Designing a minibinder against a DUF4177 domain-containing protein

The target, a DUF4177 domain-containing protein from Desulfobulbaceae, has this sequence: MTPQPYHPAEFRDLLIPSELDWVRDKSMVVKTDSFAGGVLYFSGRVEVNSLTDYFITSMRNSGWKLVGSVKYRDVLMAFNKPYKTATIVISEAEMGRRANVSIYITEEIAKEKGSQLEDATPQPRPFSF

The starting design, a 63-residue minibinder, has this sequence: MSESKIELEKNPKSPRELREAKELLKEAQKELFRSGDFDEEDLEEISRRLQRLSSVLEELINQ

Structure prediction before any mutation:
């Protein structure tokens, strides 16, 4: 019975290690017809450096490109792939015995037309001013 | 004019919770530009998408 990594909600491109518990009550997912986004919170008894190494590898294996990285007080890592971005912030808690993780994920949803002009073939223009 | 419906999945959120999330997004945007070894165009893309997420949360606050 080996704990398995998991996907939070519909974000199949994110693989969260079993050491992190998803704090669903604080997390939110928003969707429009052209955009999906999430503010996802996790917490667990795991070290910041271990999580940093984990996410670098797991995101790469899921096709993400690392495009920003800061290690100051918190570790921030930013990734993109076509139509998607993910920002992962890892902070230390309890003298390093725990970590808190925030993931801000966005997806542009491709749409052909901003509104449905169903009848809307553009009218042929015989002329116009 | 007619904006797409913004849906929160599952859990209603208070304006306070939405504002707290916006503050976290703002902080991440500020920290992002400490990345000294990365392509500025990629950093700007990340920043734009964080801003868009923040704007969607703002719309929910105003509902």
């Amino acid at each position: 019975m080996t704990p398995q990594p998991y996907h939070p909600a519909e974000f199949r491109d994110l693989l969260i290690p079993s050491e992190l518990d998803w704090v669903r009550d604080k997390s939110m997912v928003v969707k429009t017809d052209s955009f999906a986004g999430g503010v996802l919170y996790f917490s667990g008894r795991v070290e910041v450096n271990s999580l940093t190494d984990y996410f670098i590898t797991s995101m790469r294996n899921s096709g993400w490109k690392l495009v920003g990285s800061v290690k100051y007080r918190d570790v921030l890592m930013a990734f993109n792939k076509p139509y998607k971005t993910a920002t992962i912030v890892i902070s230390e808690a309890e003298m390093g015995r725990r970590a808190n993780v925030s993931i801000y994920i966005t997806e542009e949803i491709a749409k052909e037309k901003g509104s449905q002009l169903e009848d809307a073939t553009p009218q042929p223009r015989p002329f116009s001013f | 004019m007619s904006e797409s419906k913004i849906e929160l999945e599952k859990n209603p959120k208070s304006p306070r919770e939405l504002r707290e999330a916006k503050e976290l997004l703002k902080e991440a945007q500020k920290e992002l530009f400490r990345s000294g070894d990365f392509d500025e165009e990629d950093l700007e893309e990340i920043s734009r998408r964080l801003q868009r997420l923040s704007s969607v949360l703002e719309e929910l606050i105003n509902q």

The site is mostly a surface of target strands, with hydrophobic residues such as M28, V30, F35, V67 and Y104 and charged ones such as K65 and E108. The binder lays a short strand alongside target V29 to K31 and rests two helices on the surface. All structures and binding effects here are computational predictions, not measurements. Each trial mutates the template, meaning the best design so far.

Trial 1 makes L25->V and L32->I in the binder's first helix, and we'd expect binding to be stronger than the template's. V25 keeps the leucine's contact with target Y104. L32 only grazes target V70, L76 and A78, whereas I32 settles against L76. The branched isoleucine may fit this hydrophobic patch better, though the mutations are not tested separately and some second-helix contacts are lost. This variant becomes the template.

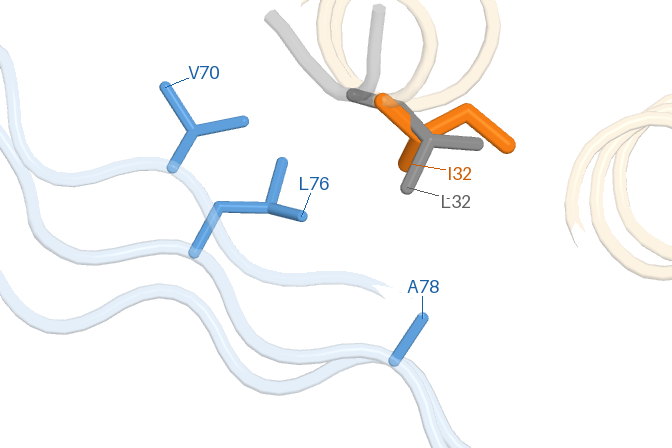
L32->I near target V70, L76 and A78, with the old side chain gray, the new one orange and target residues blue. Here and below, any dashes link polar atoms that lie close in one sampled model; the text goes by what most predictions agree on, which may be fewer bonds.

Trial 2 combines I6->M, L8->I and A21->H, and predicted binding goes sharply downward. M6 loses the isoleucine's packing on target T32, while I8, in the strand, gains contact with target M28. H21 touches target M28 and V39 as the alanine does, but a bulky, polar ring may suit that hydrophobic spot poorly. The template stays.

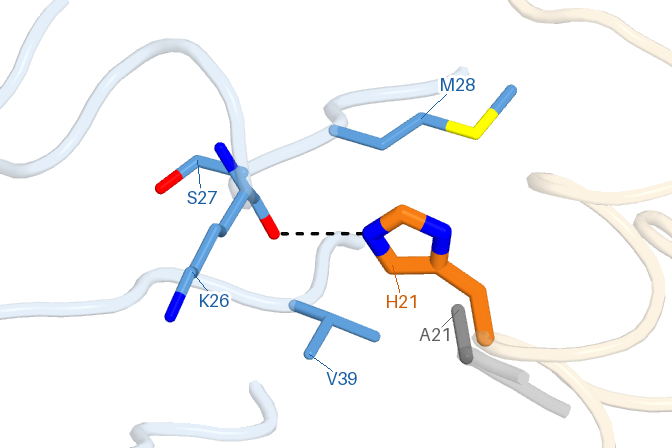
A21->H near target K26, S27, M28 and V39.

Trial 3 makes N11->P, R34->E and V56->I, which the model says weaken the interface. Loop position 11 remains marginal, and I56 keeps the valine's contacts with target V30 and F35. The clearer change ends the first helix: R34 lies against target V70 and Y72, but E34 finds no lasting partner, and neighboring binder S35 loses its hydrogen bond to the target S69 backbone. Glutamate may be too short to substitute. Nothing is kept.

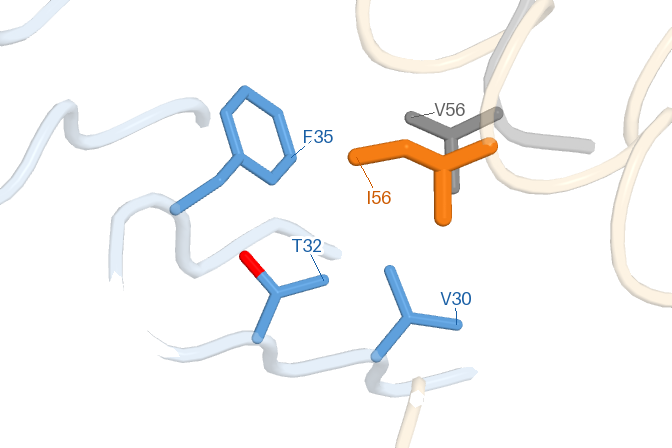
V56->I near target V30, T32 and F35.

Trial 4 makes E9->Y, L24->P and L57->I, and this mutant should bind about as the template does. Y9 preserves the backbone pairing with target V29, giving up both a salt bridge to target K31 and a likely repulsion from target E10. P24 loosens contact with target Y104, while I57 gains packing on target M28. Gains and losses may cancel, and the template stays.

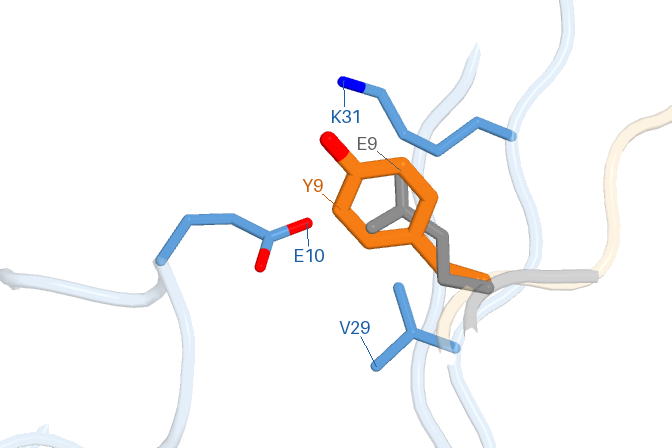
E9->Y near target E10, V29 and K31.

Trial 5 introduces K5->Y, L8->Y and E31->V, and predicted affinity falls. Y5 packs on target K31, and V31 reaches target V70, Y72 and L76 more fully than the glutamate does. However, Y8 only brushes target V29, and binder E9 loses its backbone bond to that residue. Disturbed strand pairing may outweigh the added packing. The mutations are dropped.

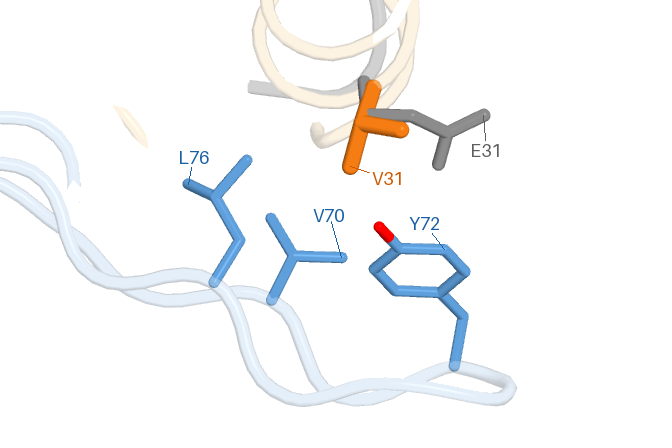
E31->V near target V70, Y72 and L76.

Trial 6 pairs N11->Y with R52->K, and in silico, affinity declines. Y11 gains contact with target R24. In the second helix, K52 still lies on target F35 but lacks the arginine's hydrogen bond to target S34. Since the charge is conserved, arginine's reach and broad hydrogen-bonding group may matter, although Y11 could share responsibility. The template is unchanged.

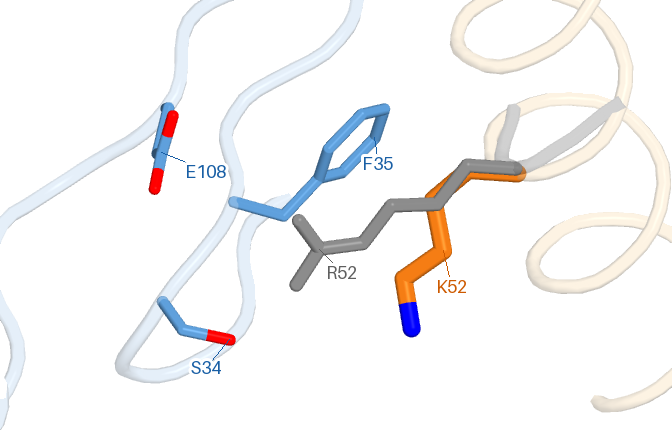
R52->K near target S34, F35 and E108.

Trial 7 makes E9->Y and E45->R, and we'd expect binding on par with the template's. Y9 again preserves strand pairing. E45, in the second helix, hardly reaches target N80, while R45 hydrogen-bonds to it and to the backbone of target K81 and K84, and forms a salt bridge with target D119. These contacts do not explain the flat result. Neither mutation is kept.

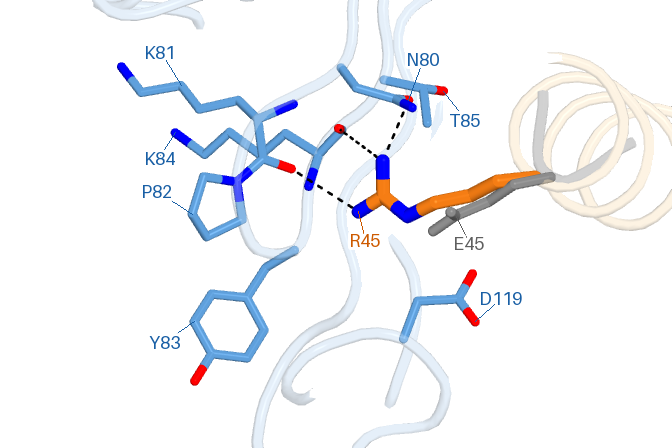
E45->R near target N80 through T85 and D119.

Trial 8 combines E7->R, E9->Q and K13->M, and predicted binding drops steeply. The variant cannot be placed reliably on the target, so we can reason only from the old contacts. E7 and E9 pair with the backbone of target K31 and V29, and loop residue K13 hydrogen-bonds to the backbone of target D25 and S27. Methionine's side chain cannot donate such bonds, and R7 might repel target K31. All are discarded.

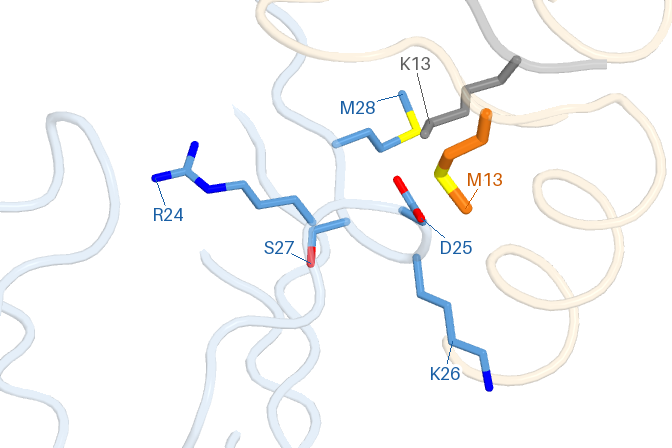
K13->M near target R24 through M28.

Trial 9 makes N11->G and A21->T, and the model says the interface weakens. G11 loses the asparagine's faint contact with target D25, and T21 still touches target M28 and V39. Both replacements of A21 are larger and more polar, which suggests a preference for a small nonpolar residue. Yet every variant changing N11 also scores below the template, so the cause stays uncertain. The template stands.

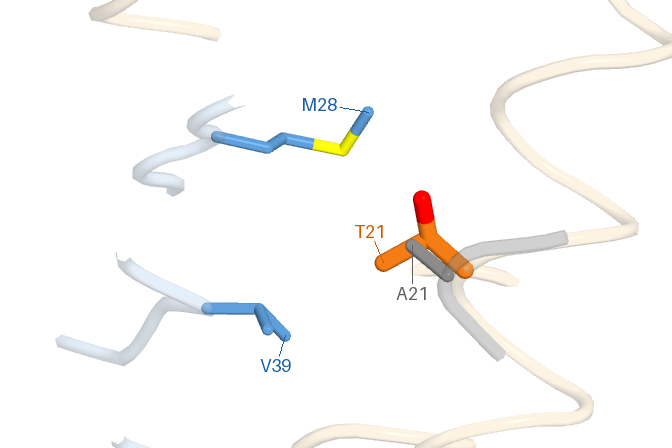
A21->T near target M28 and V39.

Trial 10 makes E9->Y and E31->R, and this mutant should bind far less avidly than the template. Y9 keeps its backbone pairing, and R31 gains a salt bridge with target D74 and packing on target L76. Nearby, binder R34 and S35 lose their hold on target G68 to V70. Because earlier variants tolerate Y9, we may suspect that R31 displaces this region in the present template. Neither is kept.

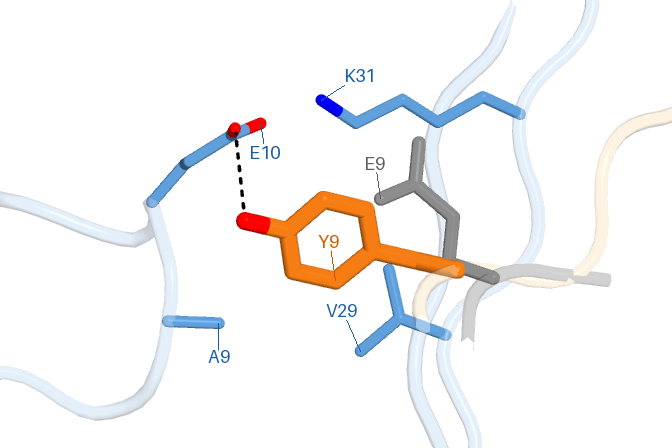
E9->Y near target A9, E10, V29 and K31.

Trial 11 pairs R52->K with L57->W, and predicted affinity falls a long way. No dependable bound structure emerges. In the template, R52 engages target S34 and F35, and L57 sits lightly by target M28, V30 and V39. Tryptophan may be too large there, compounding any cost of the lysine. The template stays.

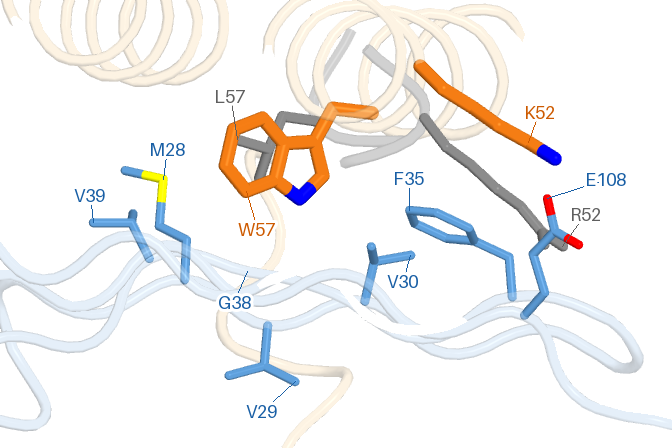
L57->W and R52->K near target M28, V30, F35, V39 and E108.

Trial 12 makes K10->G, E45->R and R49->Q, and in silico, affinity improves. Position 10 has no stable target contact before or after. Q49 keeps the arginine's packing on target T85, T106 and E108 but surrenders the salt bridge to E108. R45 takes over that bridge and also bonds to the backbone of target K81 and K84. In trial 7, with R49 present, R45 pairs with target D119 instead, so the two mutations may cooperate, though G10 could also contribute. This variant becomes the template.

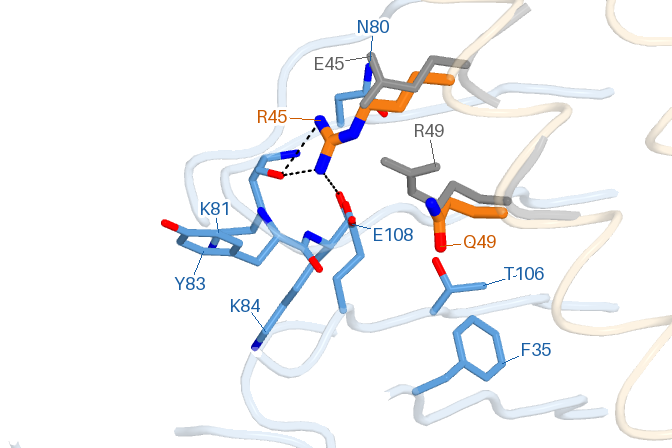
R49->Q and E45->R near target N80, K81, K84, T106 and E108.

Trial 13 combines E9->Y, E31->R and V56->I, and we'd expect binding to match the new template's. Y9 adds packing on target P126, F127 and F129, R31 again bridges to target D74, and I56 preserves the valine's contacts. Binder I32 loses target G68 and A78, perhaps offsetting the gains. The predicted penalty of trial 10 is absent, so it appears to depend on the surrounding sequence. Nothing is carried forward.

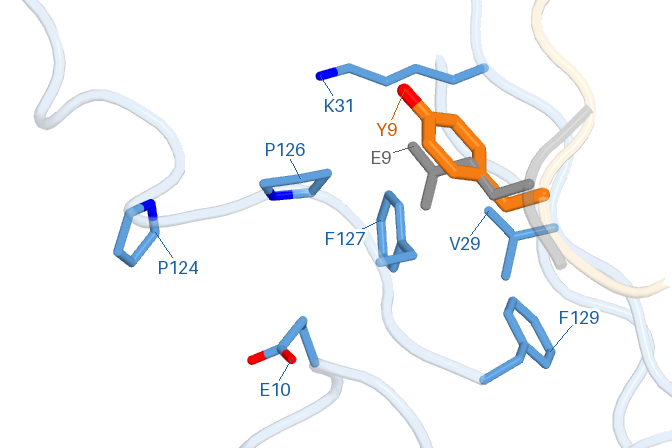
E9->Y near target E10, V29, K31, P126, F127 and F129.

Trial 14 makes S4->L, A28->Y and R45->N, and the predicted direction of binding is downward. L4 trades a hydrogen bond with target D33 for packing on target T32. N45 bonds to target N80 but loses the arginine's backbone bonds and salt bridge. Y28, in the first helix, extends beyond target Y104 to L76 and V89, while binder A21, L24 and I32 each lose contacts, as though the ring were lifting the helix. The template stays.

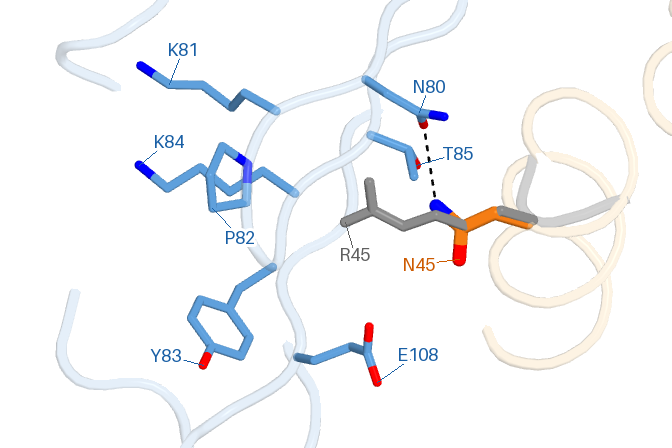
R45->N near target N80 through T85 and E108.

Trial 15 introduces F38->L, R45->Q and R52->D, which the model says greatly weaken the interface. In the loop between the helices, F38 covers target L66 through S69, but L38 reaches only V67 and G68. Q45 bonds to target N80 and K81, yet cannot form a salt bridge. D52 replaces attraction to target E108 with a nearby like charge, a plausible cost, though not an isolated one. All are dropped.

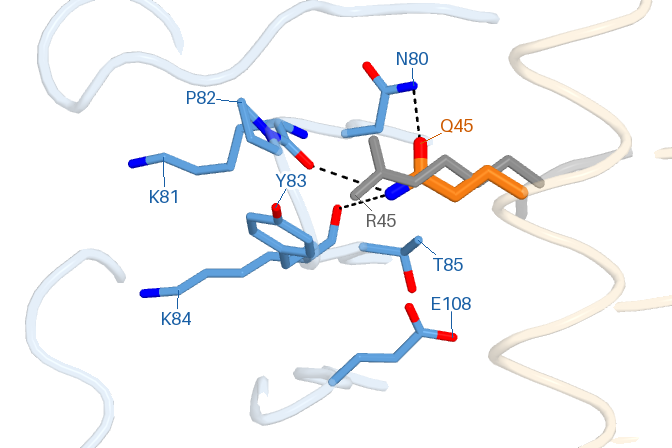
R45->Q near target N80 through T85 and E108.

Trial 16 makes L24->K and S55->N, and this mutant should bind much as the template does. K24 rests on target Y41 as the leucine does, presumably through its hydrocarbon stem. Position 55 has no persistent contact in either form. The template is retained.

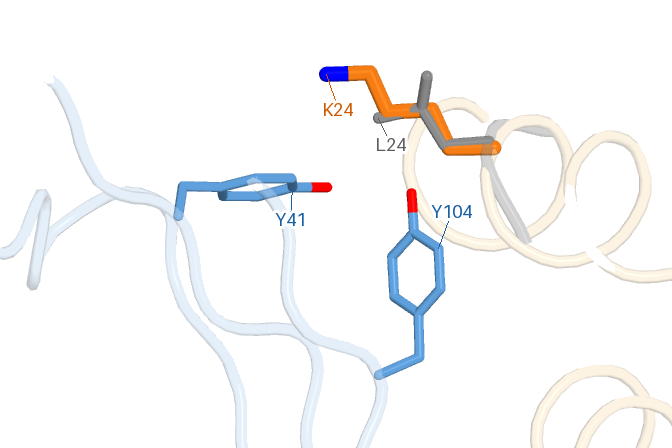
L24->K near target Y41 and Y104.

Trial 17 pairs A28->Q with V56->E, and predicted affinity falls. Q28 still touches target Y104, but binder A21 and I32 lose contacts, as they do with Y28, again suggesting crowding. E56 keeps target F35 and loses V30, and its charge probably suits those hydrophobic neighbors poorly. Neither is kept.

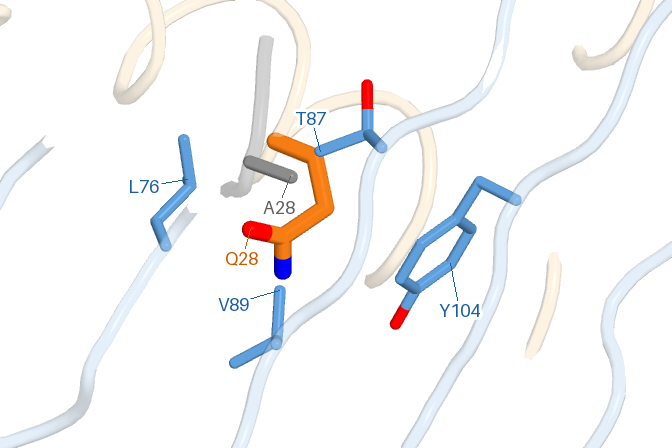
A28->Q near target L76, T87, V89 and Y104.

Trial 18 makes E7->L and E9->M, and in silico, affinity is on par with the template's. Both strand residues keep their backbone bonds, to target K31 and V29 respectively, and M9 adds packing on K31. Pairing through the backbone would explain why such different side chains are tolerated. The template stays.

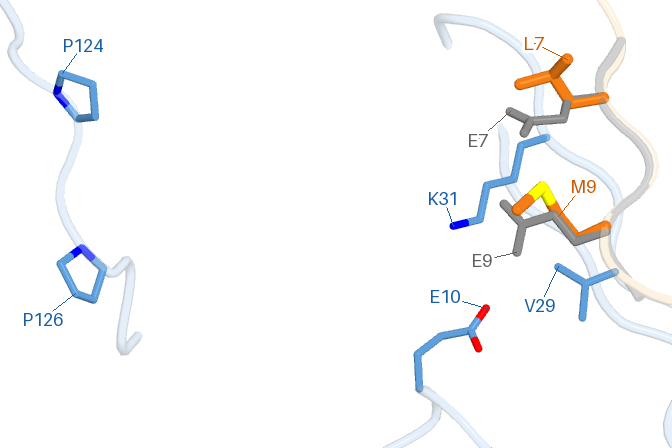
E9->M and E7->L near target E10, V29, K31, P124 and P126.

Trial 19 makes R45->S and I46->N, and we'd expect binding to remain level with the template's. S45 loses the arginine's contacts. N46 gives up the isoleucine's packing on target V67 and A78, but keeps T85 and hydrogen-bonds to target N80 and the F79 backbone. These bonds may compensate, and R45 is evidently not indispensable in the model. The template is unchanged.

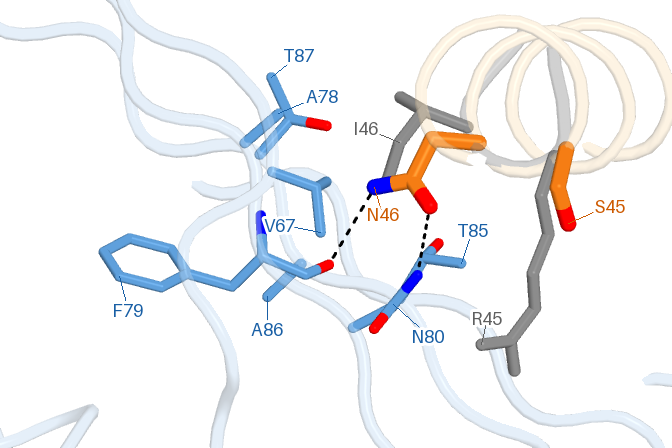
I46->N and R45->S near target V67, A78, F79, N80 and T85.

The best design overall comes from trial 12 and carries K10->G, L25->V, L32->I, E45->R and R49->Q. It is predicted to bind better than the start, with a confidently modelled interface. Its sequence is: MSESKIELEGNPKSPRELREAKELVKEAQKEIFRSGDFDEEDLERISRQLQRLSSVLEELINQ

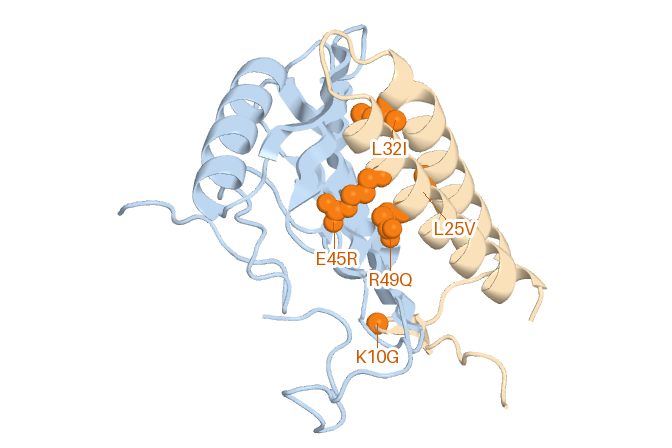
The final complex, with the target pale blue, the binder pale orange and side chains that differ from the start as orange spheres.

What does this target want from a binder? Since mutations always come in groups, each preference is an inference. The predictions favor a strand whose positions 7 and 9 pair with target K31 and V29, with some freedom of side chain, followed by K13 bonding to the target backbone. Along the first helix they favor small residues at 21 and 28, against target M28, V39 and Y104, and branched hydrophobic ones at 25 and 32, against target Y104 and L76. Binder R34, S35 and the aromatic F38 hold the target stretch from L66 to V70.

In the second helix, the predictions favor arginine at 52 beside target S34, F35 and E108, and a nonpolar residue at 56 against target V30 and F35. R45 with Q49 suits the polar region around target N80 and E108, although S45 with N46 fares about as well. The changes to avoid, by these predictions, are bulk at 21, 28 or 57, negative charge at 34, 52 or 56, and anything that loosens the strand pairing, even when it adds contacts elsewhere.